A binder at this site has to satisfy two kinds of chemistry at once: aromatic and aliphatic side chains that favor burial, and nearby histidines, hydroxyl groups and charges that need partners when water is displaced. The target is the bifunctional riboflavin kinase/FMN adenylyltransferase from Alistipes, possibly a single domain of it, and the binder is a 119-residue nanobody. All structures and outcomes here are computed, and none is measured.

Target sequence: MLIHRNFDSLPPIRRPAATIGSYDGVHAGHRAILGRIADIARERGGESVVVTFDPHPRSVVGSAPVMLLNTLPEKLALLAGTGIDHAVVVDFTPEFSRLSMEEFVERDLVGRLHVDTLLVGYNHHLGRDKRGDFDSLSELGRRSGFDVRMMPRQDVDAHKVSSTVIRGLVAGGNLRDAARCLGAPYFLSGRLAADGTVLGVESGKLLPPAGEYAVRVGRDFSDEGADARLTIGPGRALRLHGGEECLVPGNAVVTFL

Starting nanobody: EVQLVESGGGVVQPGGSLRLSCAASGFTFGNPHMSWVRQAPGKGPEWVSWINDDGDITFYADSVKGRFTISRDNSKNTLYLQMNSLRPEDTALYYCATDSGDIPGFESSSQGTLVTVSS

Here is the predicted structure of the unmutated complex.
Amino acid sequence: MLIHRNFDSLPPIRRPAATIGSYDGVHAGHRAILGRIADIARERGGESVVVTFDPHPRSVVGSAPVMLLNTLPEKLALLAGTGIDHAVVVDFTPEFSRLSMEEFVERDLVGRLHVDTLLVGYNHHLGRDKRGDFDSLSELGRRSGFDVRMMPRQDVDAHKVSSTVIRGLVAGGNLRDAARCLGAPYFLSGRLAADGTVLGVESGKLLPPAGEYAVRVGRDFSDEGADARLTIGPGRALRLHGGEECLVPGNAVVTFL
Amino acid sequence: EVQLVESGGGVVQPGGSLRLSCAASGFTFGNPHMSWVRQAPGKGPEWVSWINDDGDITFYADSVKGRFTISRDNSKNTLYLQMNSLRPEDTALYYCATDSGDIPGFESSSQGTLVTVSS
């Protein structure tokens, strides 16, 4: 997967099939959308593109802080595992948040990405417009020369999950139900020190409540790792406990069991 | 434009019940997923419950599971929260919110209705 920052320096992308979202958690519902856009790209002889945001849009335009299921590096690692060809990470500034749907589509999707197909979810909205999302986007696509497709309702219904629910479950310590919604165990990434301290976990990363947790500790996202215990203490203090094989200093991915 | 107006807050004794309503309008394409959120005095927002667009899937925070029931009536565009066995720690401003996924600028929330649980 190739990673791009904004639309300014994109290489030529063949018949881009795009989908847009924050994709925080890369949960089962997200993977259904990402799988569908990958299929559309293949059918049309093009490349798949996920357009995502940093920081999270709700952190800029919302009334309350949003704790992240994934940091940007974590999200990009999960997206790379989905078979998507390109990720475009948009700087979600206050200036960007003021763009109309037409301005964003014309400037960035048409003018820079040269989008061939845009995939939208059944209940998704684009921008702050009050019109029906699919009808509005289809009309704009017809004027601007791209195709708009909707996720089939049955595919959306089969993956009825939300990042909001998953954040609530993690914050409440219900990691078992969070993992069911995610379709994978919850995890964090950081740097393991020789004394078992986990450093470099971003302040915006959502942690479960203070306590002790059974975990696996790997060196990267593909490493199954070794069994350990994680203590989450006051001030978001993180400490791993286990045998020599799990306390190897360096990059660490800590997966909740 | 999505507009959300809640009602049904008030003062109730411990062990009592209340039913909150949230009337919604301005949906132009399908029914969104919906949440109840509460904010206790001097604390941050706490997610309470979630219901999908059809109303057949629900989730609850552990603090309210078994006591609260979320429901919706899409023919009336109304969201409900039945709150039973209320405790003093349930005292908060309760508000409803849309959950339209991860696309920027599409989520709306109500102003909130105060629930006070005291003897």

Numbering is sequential along each chain, with no antibody scheme applied. Each candidate is made from and compared with the baseline, the best design so far.

## Candidate 1: position 102

Changing aspartate 102 to serine, in the binder's CDR3 loop, is expected to reduce affinity. Asp102 rests against target Gly21, hydrogen bonds to target His30 and pairs its backbone with that of target Ser22. The serine variant cannot be placed reliably, so any explanation is an inference: a short, neutral side chain may not replace the carboxylate. Asp102 stays.

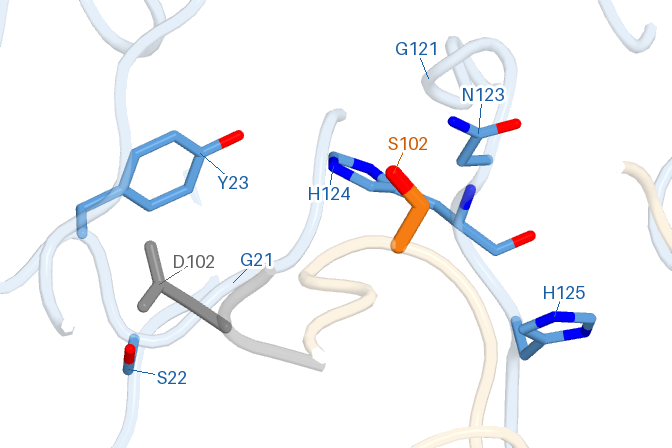
Aspartate 102 to serine, overlaid on the earlier pose near target Gly21, Ser22 and His124, with the old side chain gray, the new one orange and target residues blue. These views use one predicted model apiece and draw its polar contacts as dashes; some don't hold up in repeat predictions, and the text doesn't count them.

## Candidate 2: positions 28, 30 and 56

This candidate combines threonine 28 to proline and glycine 30 to aspartate in CDR1 with aspartate 56 to isoleucine in CDR2. It ranks better. Thr28 and Gly30 only graze the target, whereas Pro28 lies against target Arg128 and Asp30 makes a backbone hydrogen bond to target Lys130. Ile56 gives up a salt bridge to target Lys160 and finds no stable partner.

Elsewhere, binder Asp53 gains a hydrogen bond to target Tyr122, and binder Asp102 adds packing against target His30. Closer CDR1 contact may outweigh the lost charge pair, but no substitution can be credited alone. All three enter the baseline.

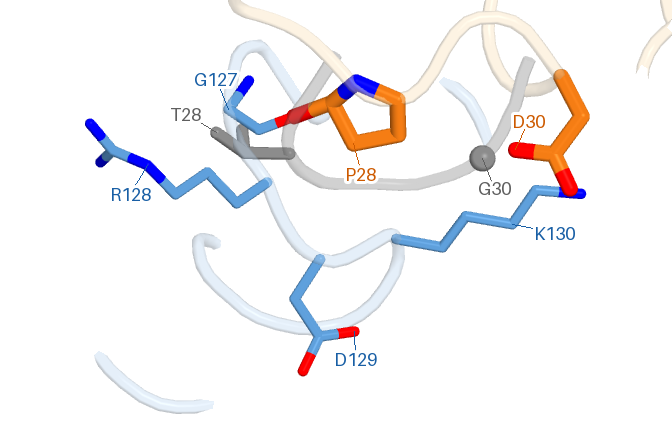
Threonine 28 to proline and glycine 30 to aspartate beside target Arg128 and Lys130, with the old binder overlaid on the new pose.

## Candidate 3: position 104

With proline 104 to valine in CDR3, the modelled interface deteriorates sharply. Pro104 touches target Phe53, Pro57 and Phe92, while valine keeps only Phe53. Binder Asp102 also loses its contact with target Gly21, although binder Asp53 gains a hydrogen bond to target Asn123. Both side chains are nonpolar, which suggests that proline's ring shape or backbone restraint matters. The baseline is unchanged.

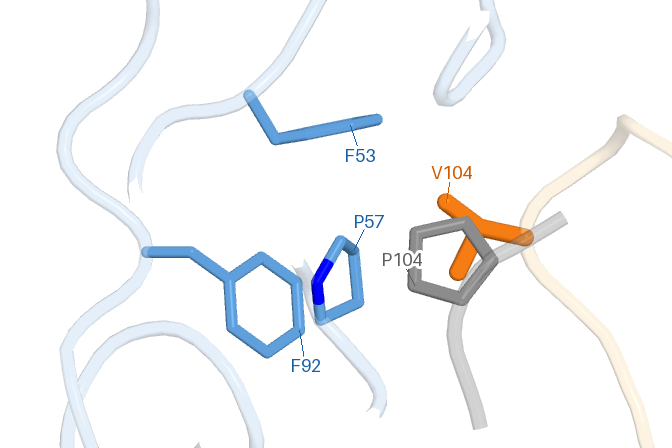
Proline 104 to valine, with target Phe53, Pro57 and Phe92.

## Candidate 4: positions 30, 31 and 102

Together, aspartate 30 to asparagine, asparagine 31 to aspartate and aspartate 102 to tyrosine rank far worse. In the baseline, Asp30 bonds to target Lys130 through a backbone group, Asn31 brushes the same target loop, and Asp102 engages target Gly21, Ser22 and His30. No dependable binding geometry emerges for the variant. Tyrosine may be too bulky, but its effect cannot be separated from the CDR1 changes. None is kept.

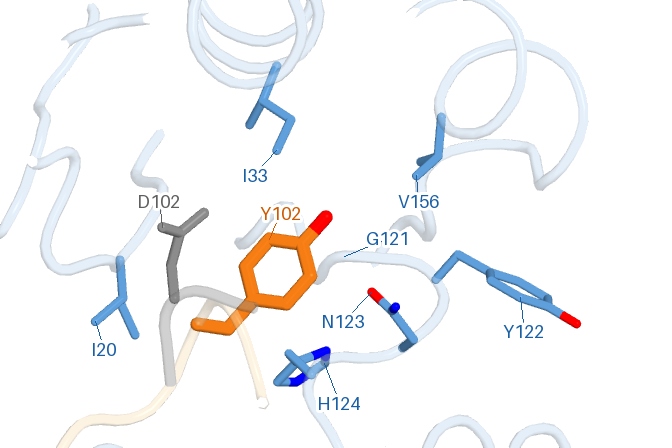
Aspartate 102 to tyrosine, with target Ile20, Ile33, Tyr122 and His124.

## Candidate 5: position 105

The CDR3 substitution of glycine 105 to tryptophan is predicted to stabilize the complex. Glycine has no persistent contact, while the indole reaches target Phe53, Phe92, Phe96, Ser97, Met101 and Phe104. Covering this largely hydrophobic cluster probably repays the loss of binder Pro104's contacts with target Phe53 and Phe92. Trp105 is carried forward.

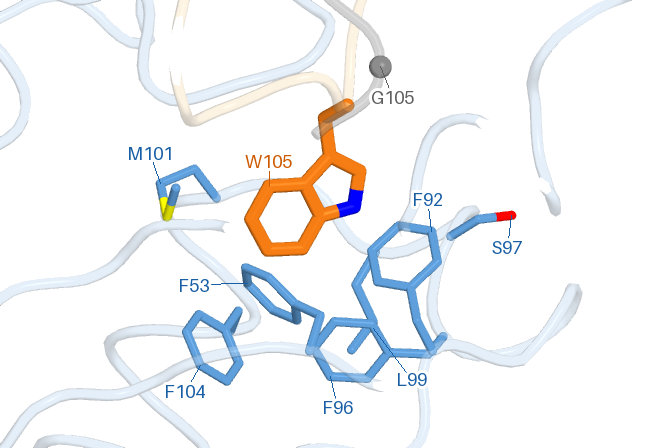
Glycine 105 to tryptophan among target Phe53, Phe92, Phe96, Met101 and Phe104.

## Candidate 6: position 99

Lengthening aspartate 99 to glutamate, at the start of CDR3, is expected to reduce affinity substantially. Glutamate preserves the hydrogen bonds to target Ser162 and Thr164 and adds packing against the latter, but the binder shifts. Its Pro28 gains contacts with target Asp129 and Lys130, and its Trp47 with target Thr164, while its Trp105 loses target Phe92. The extra methylene may keep those bonds at the expense of the overall fit. Asp99 is retained.

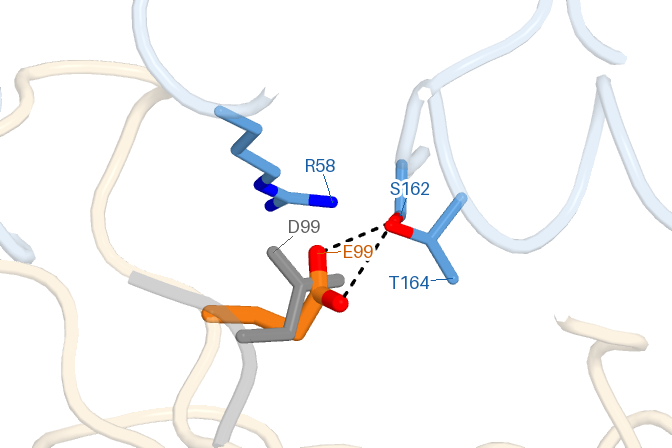
Aspartate 99 to glutamate, with target Arg58, Ser162 and Thr164.

## Candidate 7: positions 26, 31 and 50

Glycine 26 to glutamine and asparagine 31 to glutamine in CDR1 accompany tryptophan 50 to methionine at the edge of CDR2. The combination ranks far worse. In the baseline, Gly26 skims target Lys130, Asn31 hydrogen bonds to target His125, and Trp50 covers target Ser162 and Val165. The variant's placement is too uncertain to compare contacts. Losing the broad indole is one plausible cause among three, and the baseline stands.

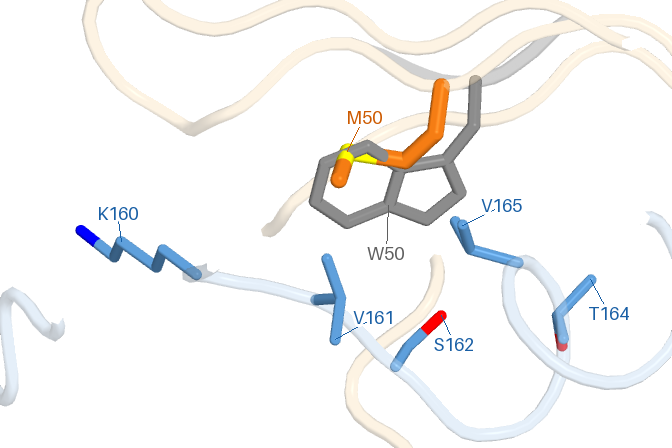
Tryptophan 50 to methionine near target Lys160, Ser162 and Val165.

## Candidate 8: position 59

Taking phenylalanine 59 to leucine, at the far end of CDR2, is predicted to destabilize the complex markedly. The ring sits against target Val165 and Cys181, whereas leucine makes only a glancing contact with target Lys160. New contacts arise for binder Trp105, Phe106 and Ser109, yet do not compensate. Leucine apparently lacks the reach or flat face suited to this patch, and Phe59 remains.

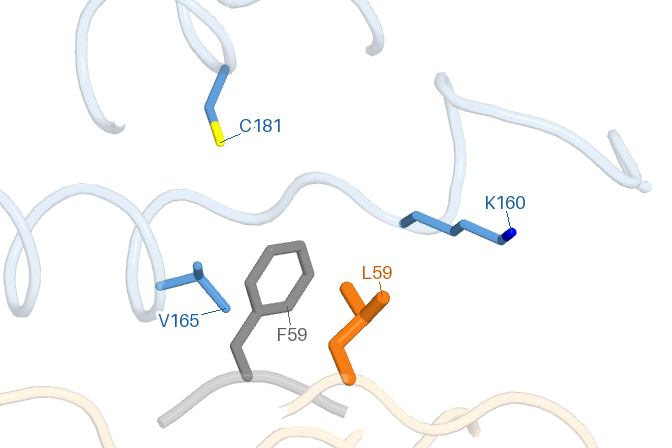
Phenylalanine 59 to leucine, with target Lys160, Val165 and Cys181.

## Candidate 9: position 54

Aspartate 54 to tryptophan, in CDR2, ranks worse. Aspartate forms salt bridges with target Arg153 and Lys160; tryptophan merely leans on Arg153. Although binder Phe106 gains contact with target His125, charge pairing seems more valuable here than added surface. The substitution is dropped.

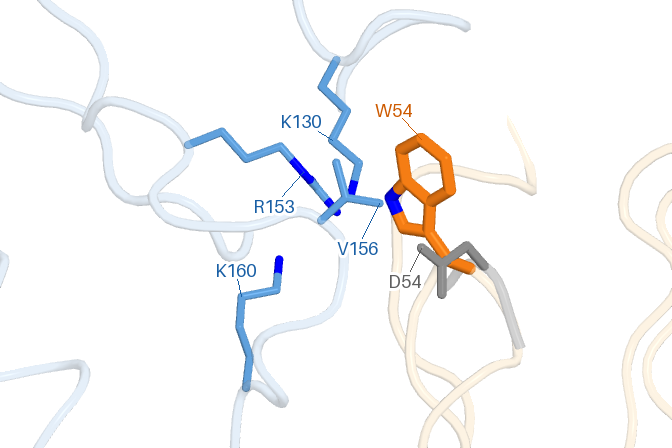
Aspartate 54 to tryptophan near target Arg153, Val156 and Lys160.

## Candidate 10: positions 31, 103 and 104

With asparagine 31 to aspartate, isoleucine 103 to phenylalanine and proline 104 to aspartate, the modelled interface deteriorates greatly. Binder residue 31 trades a hydrogen bond to target His125 for a backbone bond to target Asn123. Phe103 keeps isoleucine's contacts with target Ile20 and His124, exchanging Met101 for Gly21 and Ile33. Asp104 leaves target Pro57 for a salt bridge with Arg58, and binder Asp53 gains one with target Lys160.

These contacts do not explain the decline. Losing proline may contribute, as the valine variant suggests. All three substitutions are set aside.

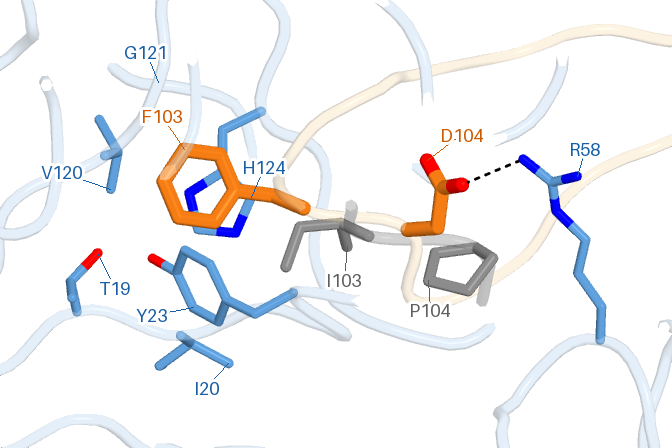
Isoleucine 103 to phenylalanine and proline 104 to aspartate, with target Ile20, Arg58 and His124.

## Candidate 11: position 32

Changing proline 32 to phenylalanine in CDR1 is expected to enhance affinity. Proline has no regular partner, while the phenyl ring meets target His125, plausibly adding favorable contact between the two rings. Binder Ile57 meanwhile switches from target Lys160 to Asp157. Phe32 joins the baseline.

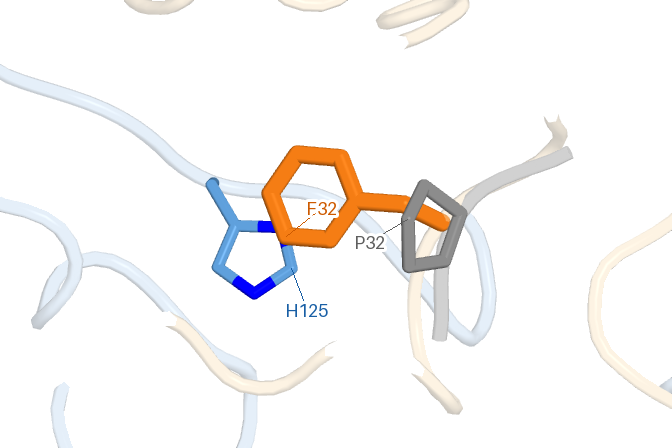
Proline 32 to phenylalanine beside target His125.

## Candidate 12: position 99

Aspartate 99 to glutamine ranks far worse. Gln99 bonds to and rests against target Thr164 but loses the hydrogen bond to target Ser162, while binder Ile57 regains target Lys160. Since glutamate also fares poorly despite keeping the charge, excess length is the likeliest shared problem. The baseline keeps Asp99.

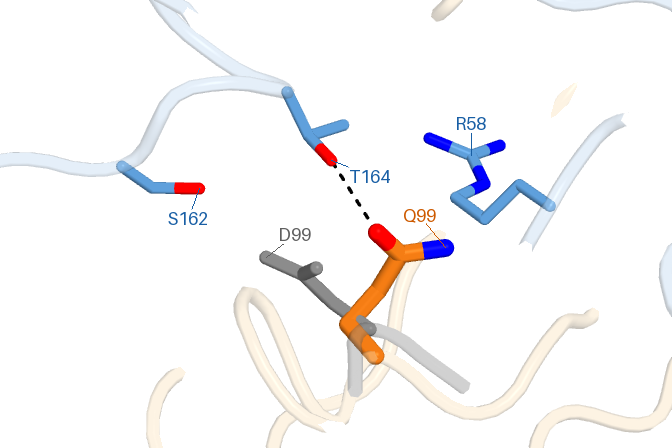
Aspartate 99 to glutamine, with target Arg58, Ser162 and Thr164.

## Candidate 13: position 102

Switching aspartate 102 to arginine is predicted to destabilize the complex severely. The variant has no credible docked arrangement to set against aspartate's contacts with target Gly21, Ser22 and His30. A long cation probably fits poorly where a compact hydrogen bond acceptor sits. Arginine is not adopted.

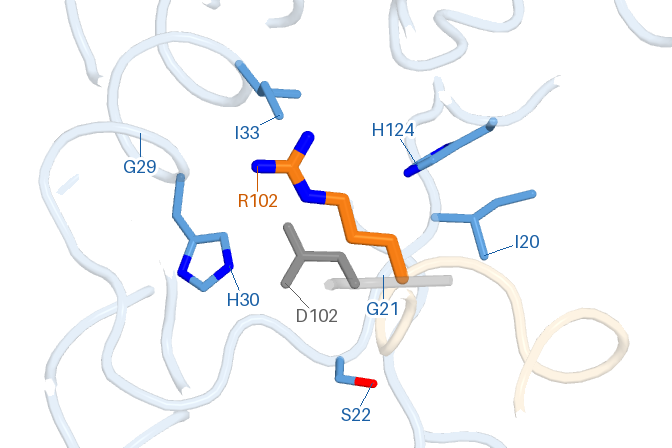
Aspartate 102 to arginine near target Gly21, Ser22, His30 and Ile33.

## Candidate 14: position 102

Trimming aspartate 102 to glycine is expected to reduce affinity greatly. The hydrogen bonds to target Ser22 and His30 disappear, leaving faint contacts with target Ser22, Phe53, His56 and Pro57. The binder moves, gaining contacts through its Trp105 and Phe106 but losing others through its Asn31 and His33. Aspartate's side chain may therefore help hold the backbone in position too. The baseline holds.

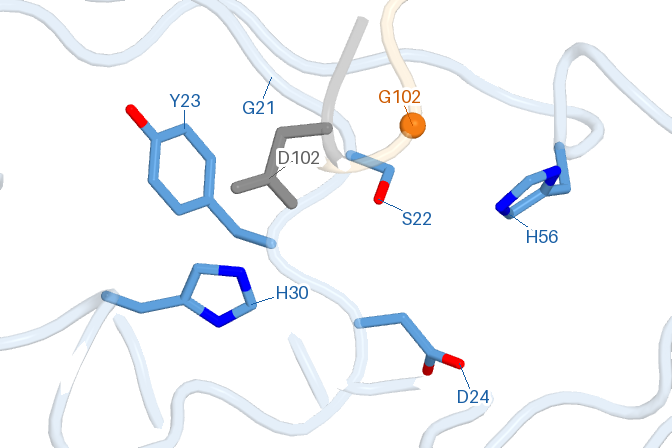
Aspartate 102 to glycine, with target Gly21, Ser22, His30 and His56.

## The resulting design

Candidate 11 is the best overall and ranks far better than the start, with moderate confidence in its predicted interface. It carries threonine 28 to proline, glycine 30 to aspartate, proline 32 to phenylalanine, aspartate 56 to isoleucine and glycine 105 to tryptophan.

Final nanobody: EVQLVESGGGVVQPGGSLRLSCAASGFPFDNFHMSWVRQAPGKGPEWVSWINDDGIITFYADSVKGRFTISRDNSKNTLYLQMNSLRPEDTALYYCATDSGDIPWFESSSQGTLVTVSS

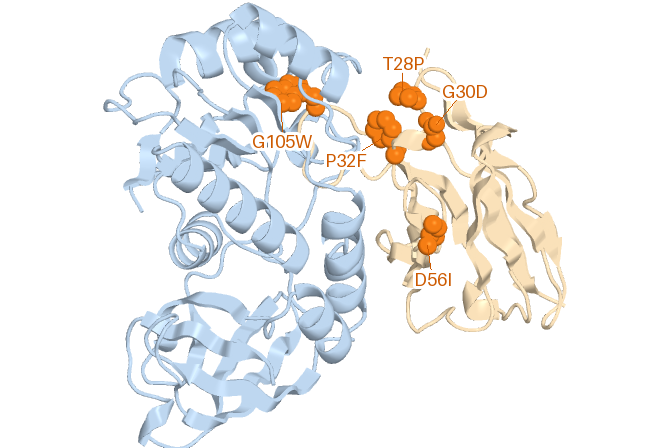
The whole final complex, with the target pale blue, the binder pale orange and side chains that differ from the start as orange spheres.

## What this target wants

The predictions favor a CDR3 that combines short acidic side chains with nonpolar rings. Binder Asp99 pairs with target Ser162 and Thr164, and binder Asp102 with target Ser22 and His30. Beside them, Pro104 meets target Pro57 and Trp105 covers the target's phenylalanine cluster.

Outside that loop, they favor aromatic rings at binder positions 32 and 59, facing target His125 and Val165 respectively, and a carboxylate at 54 facing target Arg153. Binder Pro28, Asp30 and Ile56 are supported only as a group, and the roles of Trp50 and Ile103 are never isolated.

The predictions argue against lengthening binder residue 99, exchanging Asp102 for either smaller or larger residues, giving up the rings at 59 and 104, or trading the charge at 54 for bulk.